# Antibody substitutions at the surface of a minor tail protein

The target, a minor tail protein: MSFEEVENARMIRTEHGHTPEPEFDQTWPDLVKLRWSAALIRDQTGLSVTVHEANYSIGGVQQTGCYSVHLRYGATSSASGPHSYDSAWTYLNGIRAGAQAVQNQ

The starting binder, an antibody Fv: VH: EVQLVQSGAEVKKPGESLKISCKGSGYTSNYQVWGWVRQMPGKGLEWMGMIFTFNSETYYSEKFKVQVTISADKSISTAYLQWSSLKASDTAMYYCARDSVLLENVLAYWGQGTLVTVSS VL: DIVMTQTPLSLSVTPGQPASISCRSSQSLLDGKYVNYLHWYLQKPGQSPQLLIYEASKRVSGVPDRFSGSGSGTDFTLKISRVEAEDVGVYYCMQTLQVPYTFGQGTKVEIK

Folding the sequences together gives this model.
Amino acid sequence: MSFEEVENARMIRTEHGHTPEPEFDQTWPDLVKLRWSAALIRDQTGLSVTVHEANYSIGGVQQTGCYSVHLRYGATSSASGPHSYDSAWTYLNGIRAGAQAVQNQ
Amino acid sequence: EVQLVQSGAEVKKPGESLKISCKGSGYTSNYQVWGWVRQMPGKGLEWMGMIFTFNSETYYSEKFKVQVTISADKSISTAYLQWSSLKASDTAMYYCARDSVLLENVLAYWGQGTLVTVSS
Amino acid sequence: DIVMTQTPLSLSVTPGQPASISCRSSQSLLDGKYVNYLHWYLQKPGQSPQLLIYEASKRVSGVPDRFSGSGSGTDFTLKISRVEAEDVGVYYCMQTLQVPYTFGQGTKVEIK
Repeated sequence: MSFEEVENARMIRTEHGHTPEPEFDQTWPDLVKLRWSAALIRDQTGLSVTVHEANYSIGGVQQTGCYSVHLRYGATSSASGPHSYDSAWTYLNGIRAGAQAVQNQ
Repeated sequence: EVQLVQSGAEVKKPGESLKISCKGSGYTSNYQVWGWVRQMPGKGLEWMGMIFTFNSETYYSEKFKVQVTISADKSISTAYLQWSSLKASDTAMYYCARDSVLLENVLAYWGQGTLVTVSS
Repeated sequence: DIVMTQTPLSLSVTPGQPASISCRSSQSLLDGKYVNYLHWYLQKPGQSPQLLIYEASKRVSGVPDRFSGSGSGTDFTLKISRVEAEDVGVYYCMQTLQVPYTFGQGTKVEIK
């Protein structure tokens, strides 16, 4: 999954305030879905949450479908991974729920 | 598609104020990073600073911190670069650049540049 | 501040031959174990910079596969396997690990 695939999905190209926000599409590639969730968390909470490919090779065998989730603040960060798609999705939902709980205080 | 359109070229005298703009189209959100980059004639790229639109927090390279003000108006998807008193040494090309919504902190989209000429 | 050092500063290449540009940072750009916050830009004559490679090795859509990025930590390389006339311009590396973000000095690529 590449940066370009996310940009070419065109769900990112709507204008703020004057264009309908794109709807989530279960048929999107997994990386696009995860990055969409991270973008919504950033938009809703201001937390700098990003998702990256965490693929790697062992002995020439490509390990794919792996993701890392990063939280950044200034010059510091934390990283979680490697995750499967389902693990990354669940982790992002936990970040969102935690941020929303703090905002409701 | 994302497009960044900057205000037109400026010819100014030392001591004058100036505010140049960069208007984005395409996707927008509450969470964007807008950066400004200077290129002096015949020289390389210099990161000047950025604004984080969620909370209007700004960051500057130390070189530019006192020299310019970076601001934004989210309601019209526009970032600004502003001088209170121009110097001849401010003669340069100024680019705005914005991150990708899905990939924070990568200056993926660039404006066409605004040439600022400051001379007596 | 993280200092980004490019070598060479100028490169004259016969068309069809390979080119290689080095970028070194004064501290590691690797965030945790996963991401290098190092990006490559090309500024063609008279144009705005354009992103070619992000996160050390990931190619932007529409960038030809003759461009490849490699490296991790403090040492990074941009390679052009066969230089074409349209590849002329100044190449910059940039770090976005920490503020202030910084560019390398640029590498001017010309055709012999």

The site has a helical side and a strand side. The heavy chain mainly meets the helices, which carry target Phe3, Glu7, Arg10 and the stretch from Arg35 to Thr45. The light chain mainly covers the strands, around target His52, His70, Arg72 and Ser77. Numbering runs sequentially along each chain and follows no antibody scheme.

All structures and binding effects here are computed predictions, not measurements. Each candidate is built on, and compared with, the best design so far, called the template.

## Heavy-chain p.Gly26Arg/p.Ser100Asp

Heavy-chain Gly26, in CDR-H1, forms a backbone-to-backbone hydrogen bond with target Glu15, and Ser100, in CDR-H3, hydrogen-bonds to target Glu7. With arginine and aspartate in their places, the candidate scores about level with the template, which stays. The model cannot place it reliably, so contacts offer no explanation.

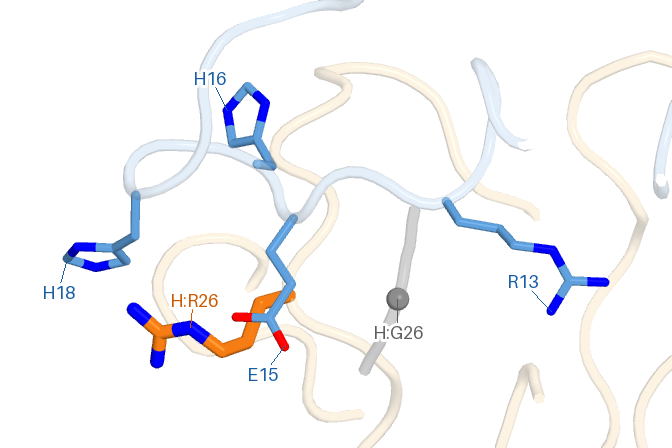
Heavy-chain p.Gly26Arg overlaid on the template's pose, with the old residue gray, the new one orange, and target Arg13, Glu15, His16 and His18 blue. Dashes in these pictures mark polar contacts in a single prediction; a bond that most other predictions lack is treated as absent in the text.

## Heavy-chain p.Val101Phe / light-chain p.Ser61Phe

Phenylalanine replaces both heavy-chain Val101, whose backbone hydrogen-bonds to target Arg42, and light-chain Ser61, which rests against target Glu4 from CDR-L2. The predicted effect is positive, and the candidate becomes the template.

Heavy-chain Phe101 keeps its backbone bond, adds another to target Glu7, and lies against target Arg10 and Ala39. Light-chain Phe61 covers target Ser2 and Glu4. The larger side chains probably bury more helical surface, though their contributions cannot be separated.

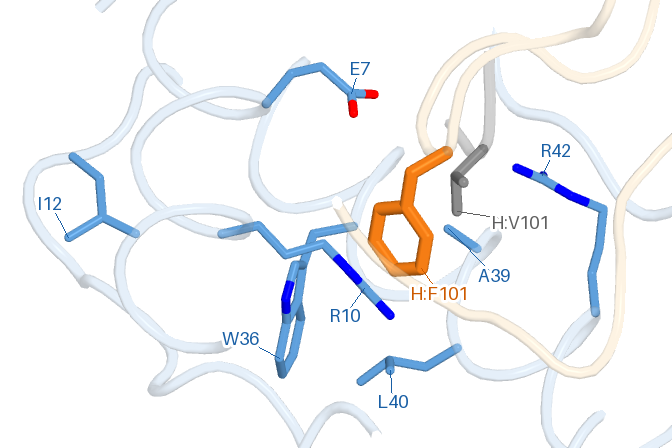
Heavy-chain p.Val101Phe with target Glu7, Arg10, Ala39 and Arg42.

## Heavy-chain p.Gly26Pro/p.Phe101Tyr

Heavy-chain Gly26, now just grazing target Met11, becomes proline, while Phe101, against target Arg10 and Ala39, gains a hydroxyl. The predicted effect is neutral, leaving the template unchanged.

The proline stays peripheral. The tyrosine preserves the backbone bonds, hydrogen-bonds to target Arg10 and reaches Met11. However, neighboring heavy-chain Leu102 loses contacts with target Glu7 and Trp36, which may cancel any gain.

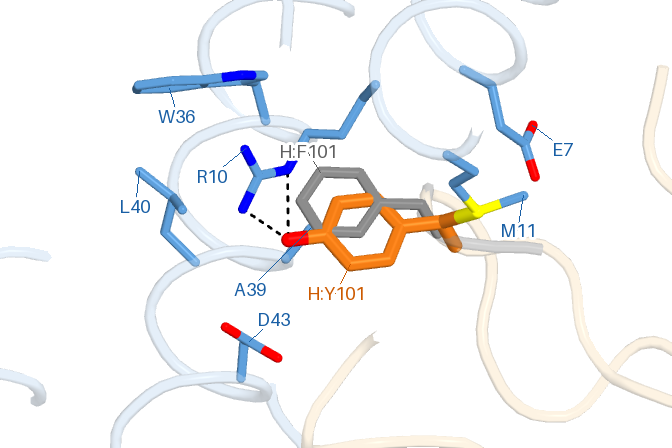
Heavy-chain p.Phe101Tyr with target Glu7, Arg10, Met11 and Ala39.

## Light-chain p.Asp31Glu/p.Gly32Tyr

In CDR-L1, light-chain Asp31 hydrogen-bonds to target His70 and Ser77, while Gly32 hardly reaches target His70 and Ala79. With glutamate and tyrosine here, the candidate scores above the template and replaces it.

The glutamate keeps the same partners. The tyrosine spreads over target His70 and Ser77 through Ala79, bonding to the Ser77 backbone. Covering strand surface that glycine leaves open is a plausible benefit, although neither substitution is tested alone.

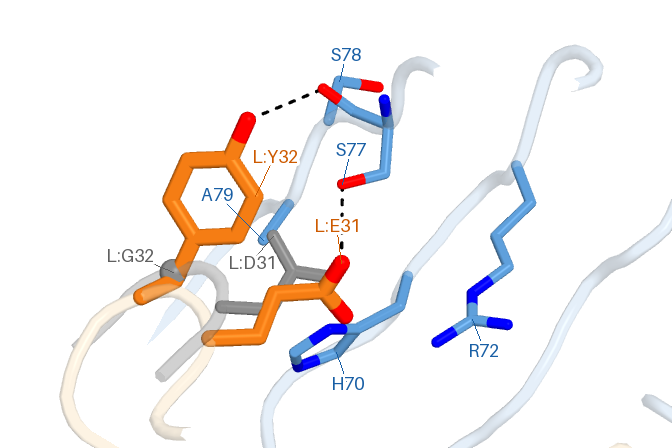
Light-chain p.Asp31Glu/p.Gly32Tyr with target His70, Ser77, Ser78 and Ala79.

## Heavy-chain p.Phe101Asp / light-chain p.Glu55Tyr

Aspartate replaces heavy-chain Phe101, which sits among target Arg10, Trp36, Ala39 and Leu40. Tyrosine replaces light-chain Glu55, a CDR-L2 residue that salt-bridges to target Arg35 and hydrogen-bonds to His52. By the model, this candidate is far less likely to bind.

No dependable structure emerges. Putting a charge on a largely nonpolar patch and removing a salt bridge could each be costly.

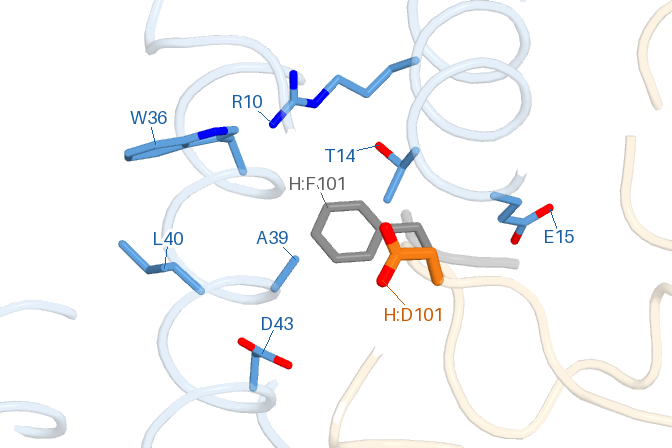
Heavy-chain p.Phe101Asp with target Arg10, Trp36, Ala39 and Leu40.

## Heavy-chain p.Phe101Thr / light-chain p.Tyr37Asp

Heavy-chain Phe101, on that same patch, becomes threonine, and light-chain Tyr37, which leans on target Arg72 from CDR-L1, becomes aspartate. The candidate scores roughly even with the template and is not carried forward.

Threonine gives up the ring's packing but retains the backbone bonds to target Glu7 and Arg42, while the aspartate forms a salt bridge with target Arg72. Either the heavy-chain ring is dispensable or the new charge pair compensates for it.

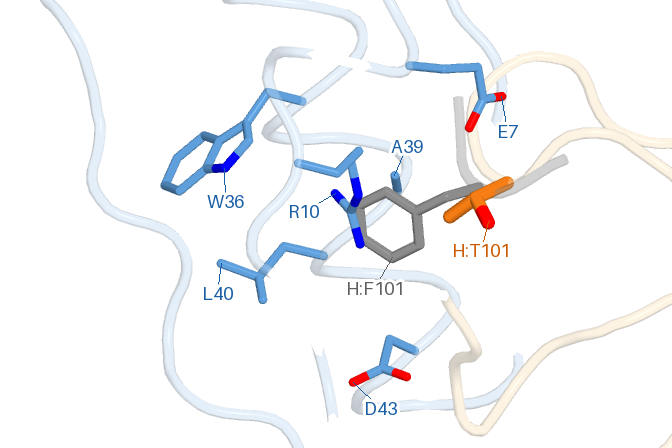
Heavy-chain p.Phe101Thr with target Glu7, Arg10, Trp36 and Ala39.

## Light-chain p.Tyr34Val

Light-chain Tyr34, in CDR-L1, contacts target Ala54 and Ser68. Shrinking it to valine has essentially no predicted effect, so the template stands.

The valine meets target His52 and His70 instead, and light-chain Tyr37 slips off target Arg72. One set of contacts seems to be traded for another of similar worth.

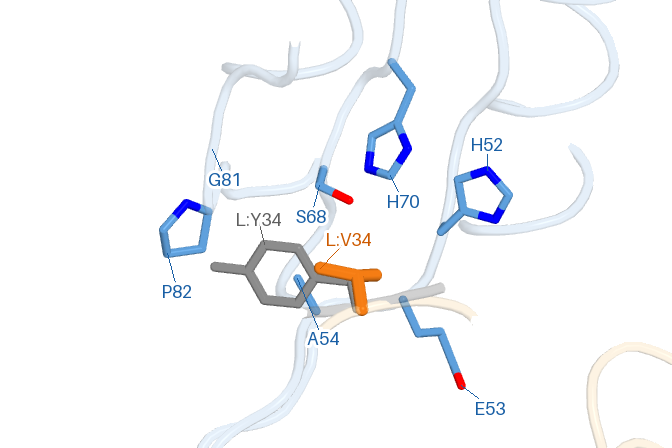
Light-chain p.Tyr34Val with target His52, Ala54, Ser68 and His70.

## Light-chain p.Tyr37Trp

Tryptophan replaces light-chain Tyr37 beside target Arg72. The candidate is more likely to bind, by the model, and becomes the template.

The indole spans target His52 as well as Arg72. A broad aromatic face suits the flat imidazole and guanidinium groups, which probably explains the gain from this lone substitution. Nearby, light-chain Tyr32 shifts from target Ser77 toward Ser80 and Gly81, bonding to the Gly81 backbone.

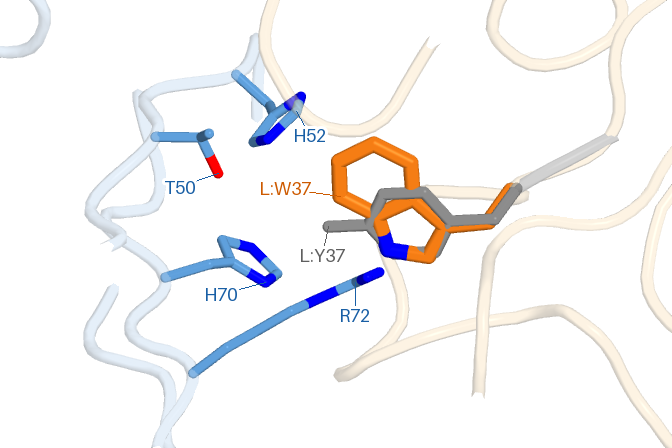
Light-chain p.Tyr37Trp with target Thr50, His52, His70 and Arg72.

## Heavy-chain p.Phe101Met / light-chain p.Tyr101Leu

Heavy-chain Phe101, with its ring against target Arg10, Trp36 and Ala39, becomes methionine. Light-chain Tyr101, a CDR-L3 residue that only brushes target Arg72, becomes leucine. The predicted effect is strongly negative.

Methionine still finds target Arg10, Ala39 and Leu40, but the backbone bonds to target Glu7 and Arg42 disappear, and heavy-chain Leu102 loses its own bond to Glu7. The light-chain leucine makes no lasting target contact. CDR-H3 appears to sit less well, and either substitution could be responsible.

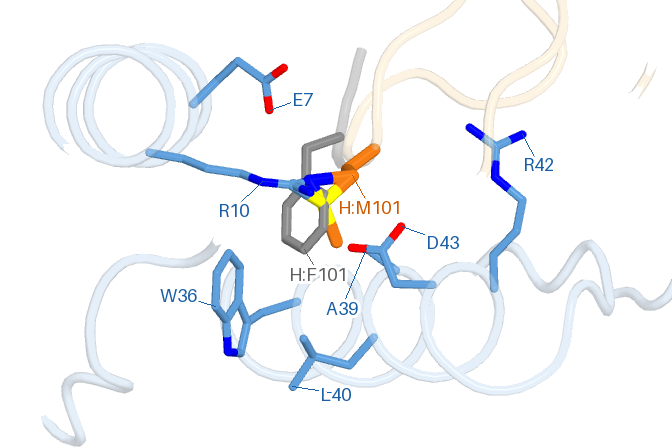
Heavy-chain p.Phe101Met with target Glu7, Arg10, Ala39 and Leu40.

## Heavy-chain p.Asn30Pro/p.Phe54Leu

Heavy-chain Asn30 touches target Asp43 and bonds to it through the backbone, while Phe54, in CDR-H2, covers target Gln44, Thr45 and Gly46. With proline and leucine substituted, the candidate scores below the template.

Proline, which lacks an amide hydrogen, loses the bond, and leucine reaches only target Gly46. Reduced contact at this helix end probably outweighs a new salt bridge between heavy-chain Asp99 and target Arg42.

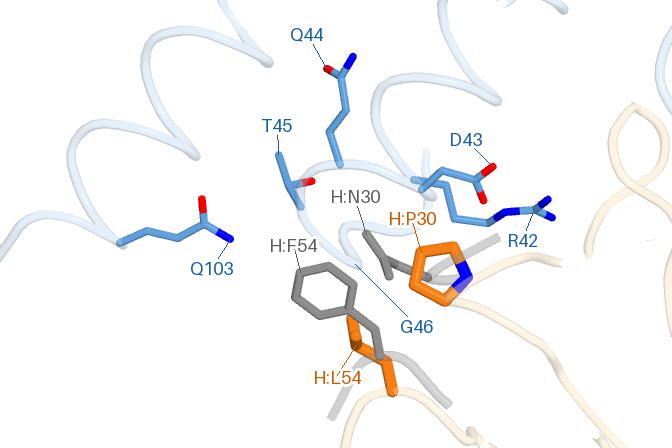
Heavy-chain p.Asn30Pro/p.Phe54Leu with target Asp43, Gln44, Thr45 and Gly46.

## Heavy-chain p.Asn30Ser/p.Phe101Asp

Serine replaces heavy-chain Asn30 at target Asp43, and aspartate replaces heavy-chain Phe101 at target Arg10, Trp36 and Ala39. This pair scores far below the template.

Both new residues lose their backbone bonds and make only faint contact, and the binder shifts on the target. The nearby arginines apparently do not make an acid welcome at heavy-chain position 101, perhaps because target Glu7 and Asp43 are also close. The serine may share the blame.

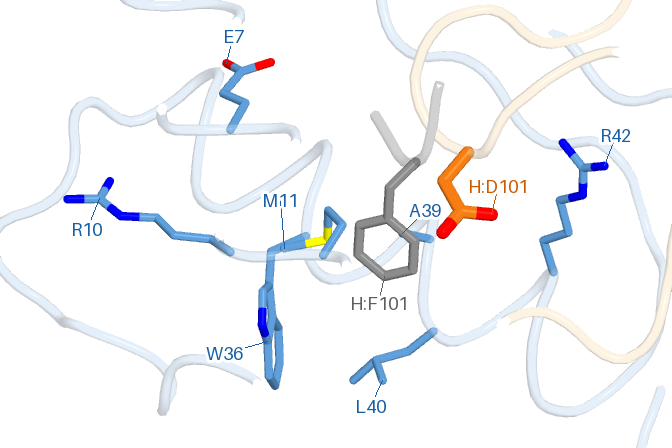
Heavy-chain p.Phe101Asp with target Glu7, Arg10, Trp36 and Arg42.

## Light-chain p.Val35Thr/p.Glu55Leu

Light-chain Val35, against target His52 and His70, becomes threonine, and light-chain Glu55, paired with target Arg35 and His52, becomes leucine. The model finds the candidate much less likely to bind.

Threonine retains only target His52. Leucine can form neither the salt bridge nor the hydrogen bond. The likely problem is mismatched chemistry: a packing position turns polar while a charge-paired position turns nonpolar.

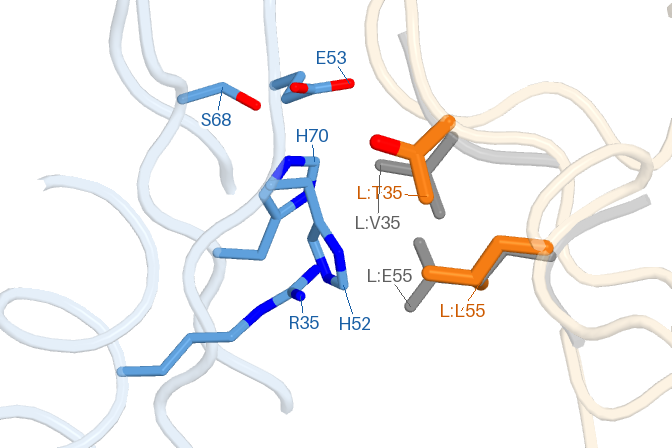
Light-chain p.Val35Thr/p.Glu55Leu with target Arg35, His52 and His70.

## Heavy-chain p.Phe101Glu / light-chain p.Glu55Thr

Glutamate takes the place of heavy-chain Phe101 among target Arg10, Trp36 and Ala39, and threonine that of light-chain Glu55 beside target Arg35 and His52. The predicted effect is large and negative.

The modelled placement is too uncertain to read. The result fits the other candidates with an acid at heavy-chain 101 or without light-chain Glu55, but does not separate those causes.

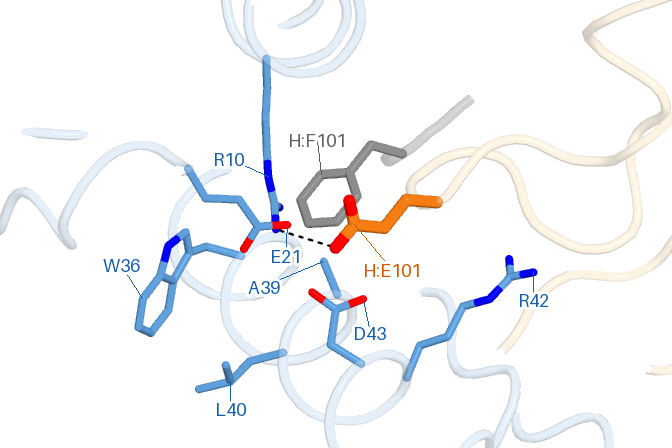
Heavy-chain p.Phe101Glu with target Arg10, Trp36, Ala39 and Asp43.

## Heavy-chain p.Leu102Asp / light-chain p.Tyr32Asn

Heavy-chain Leu102 nestles against target Phe3, Val6 and Trp36, with a backbone bond to target Glu7. Light-chain Tyr32 lies along target Ala79 through Gly81. Changed to aspartate and asparagine, they give a candidate that scores far below the template.

The aspartate loses the hydrophobic contacts and sits near target Glu7, where repulsion is likely. Heavy-chain Phe101 also loses its bond to that glutamate. The asparagine keeps only target Ala79, so both sides of the site may suffer.

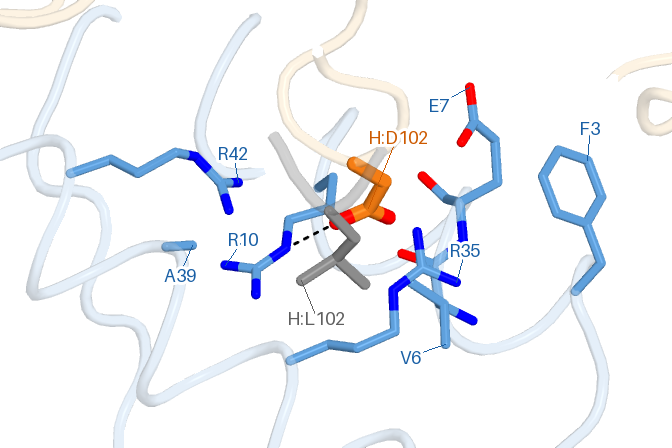
Heavy-chain p.Leu102Asp with target Phe3, Val6 and Glu7.

## Heavy-chain p.Glu104Ser / light-chain p.Tyr34Lys

Serine replaces heavy-chain Glu104, which salt-bridges to target Arg42 and hydrogen-bonds to Ser48. Lysine replaces light-chain Tyr34 at target Ala54 and Ser68. Together they have a negative predicted effect.

Serine still touches target Arg42 but loses the polar interactions, while lysine bonds to the backbone of target Ala54. Since light-chain position 34 tolerates valine, the missing glutamate is the likelier cause, though lysine is not cleared.

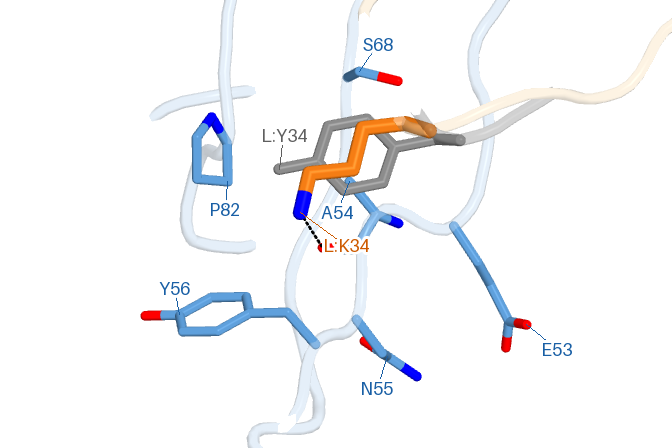
Light-chain p.Tyr34Lys with target Glu53, Ala54 and Ser68.

## Light-chain p.Tyr32Phe/p.Trp37Tyr

Light-chain Tyr32, bonded to the backbone of target Gly81, sheds its hydroxyl, and light-chain Trp37, against target His52 and Arg72, returns to tyrosine. By the model, the candidate is less likely to bind.

The phenylalanine settles over target His70 and Ser77 through Ala79 without a hydrogen bond, and the tyrosine merely skims target His52, His70 and Arg72. Undoing the earlier tryptophan gain could be enough to explain this, so the hydroxyl's value remains unclear.

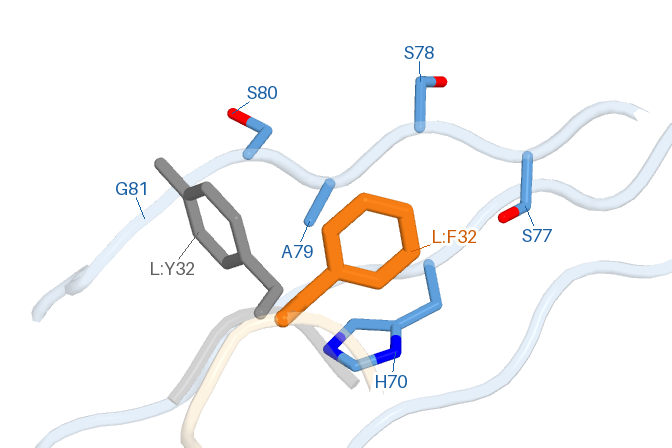
Light-chain p.Tyr32Phe with target His70, Ser77, Ala79 and Gly81.

## Heavy-chain p.Phe54His/p.Tyr109His

Histidine replaces both heavy-chain Phe54, over target Gln44 through Gly46, and heavy-chain Tyr109, at the fringe of target Glu7 and Met11. The candidate scores about the same as the template, which is retained.

Heavy-chain His54 narrows its contact to target Gly46 but hydrogen-bonds to that backbone, possibly offsetting the lost packing. Heavy-chain His109 remains marginal.

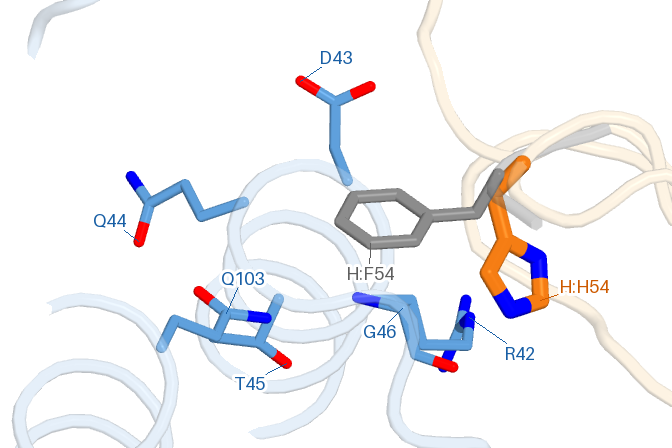
Heavy-chain p.Phe54His with target Gln44, Thr45 and Gly46.

## The final template and what the target wants

The best design overall is the light-chain p.Tyr37Trp candidate, which also inherits heavy-chain p.Val101Phe and light-chain p.Asp31Glu/p.Gly32Tyr/p.Ser61Phe. It scores far above the starting binder, and its interface is predicted with moderate confidence.

Its sequence: VH: EVQLVQSGAEVKKPGESLKISCKGSGYTSNYQVWGWVRQMPGKGLEWMGMIFTFNSETYYSEKFKVQVTISADKSISTAYLQWSSLKASDTAMYYCARDSFLLENVLAYWGQGTLVTVSS VL: DIVMTQTPLSLSVTPGQPASISCRSSQSLLEYKYVNWLHWYLQKPGQSPQLLIYEASKRVFGVPDRFSGSGSGTDFTLKISRVEAEDVGVYYCMQTLQVPYTFGQGTKVEIK

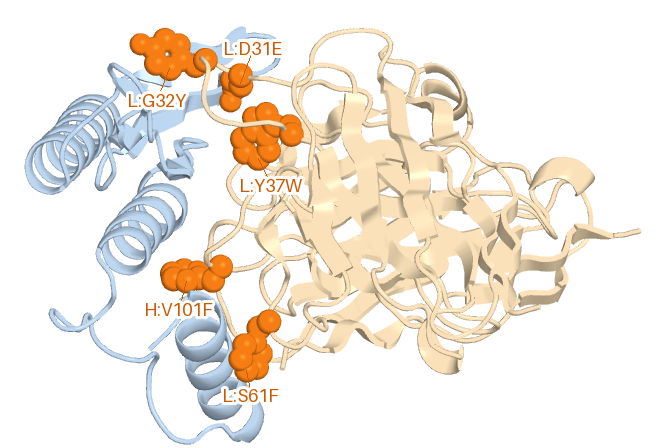
The final complex, with the target pale blue, the binder pale orange, and side chains that differ from the start as orange spheres.

On the helical side, the predictions favor a CDR-H3 whose backbone bonds to target Glu7 and Arg42. Phenylalanine at heavy-chain 101 supports this arrangement, and tyrosine and threonine are tolerated in the pairings tried. Heavy-chain 102 appears to need a hydrophobic side chain for target Phe3, Val6 and Trp36.

On the strand side, they favor broad aromatics: tryptophan at light-chain 37, the only gain isolated by a single substitution, and probably tyrosine at light-chain 32. Acids suit positions with a defined partner, notably light-chain Glu55 with target Arg35 and heavy-chain Glu104 with target Arg42.

The predictions argue against acids at heavy-chain 101 or 102, breaking those salt bridges, and giving up contact with target Asp43 through Gly46 without a replacement. These cautions all come from paired substitutions, so the cost at any single position remains an inference.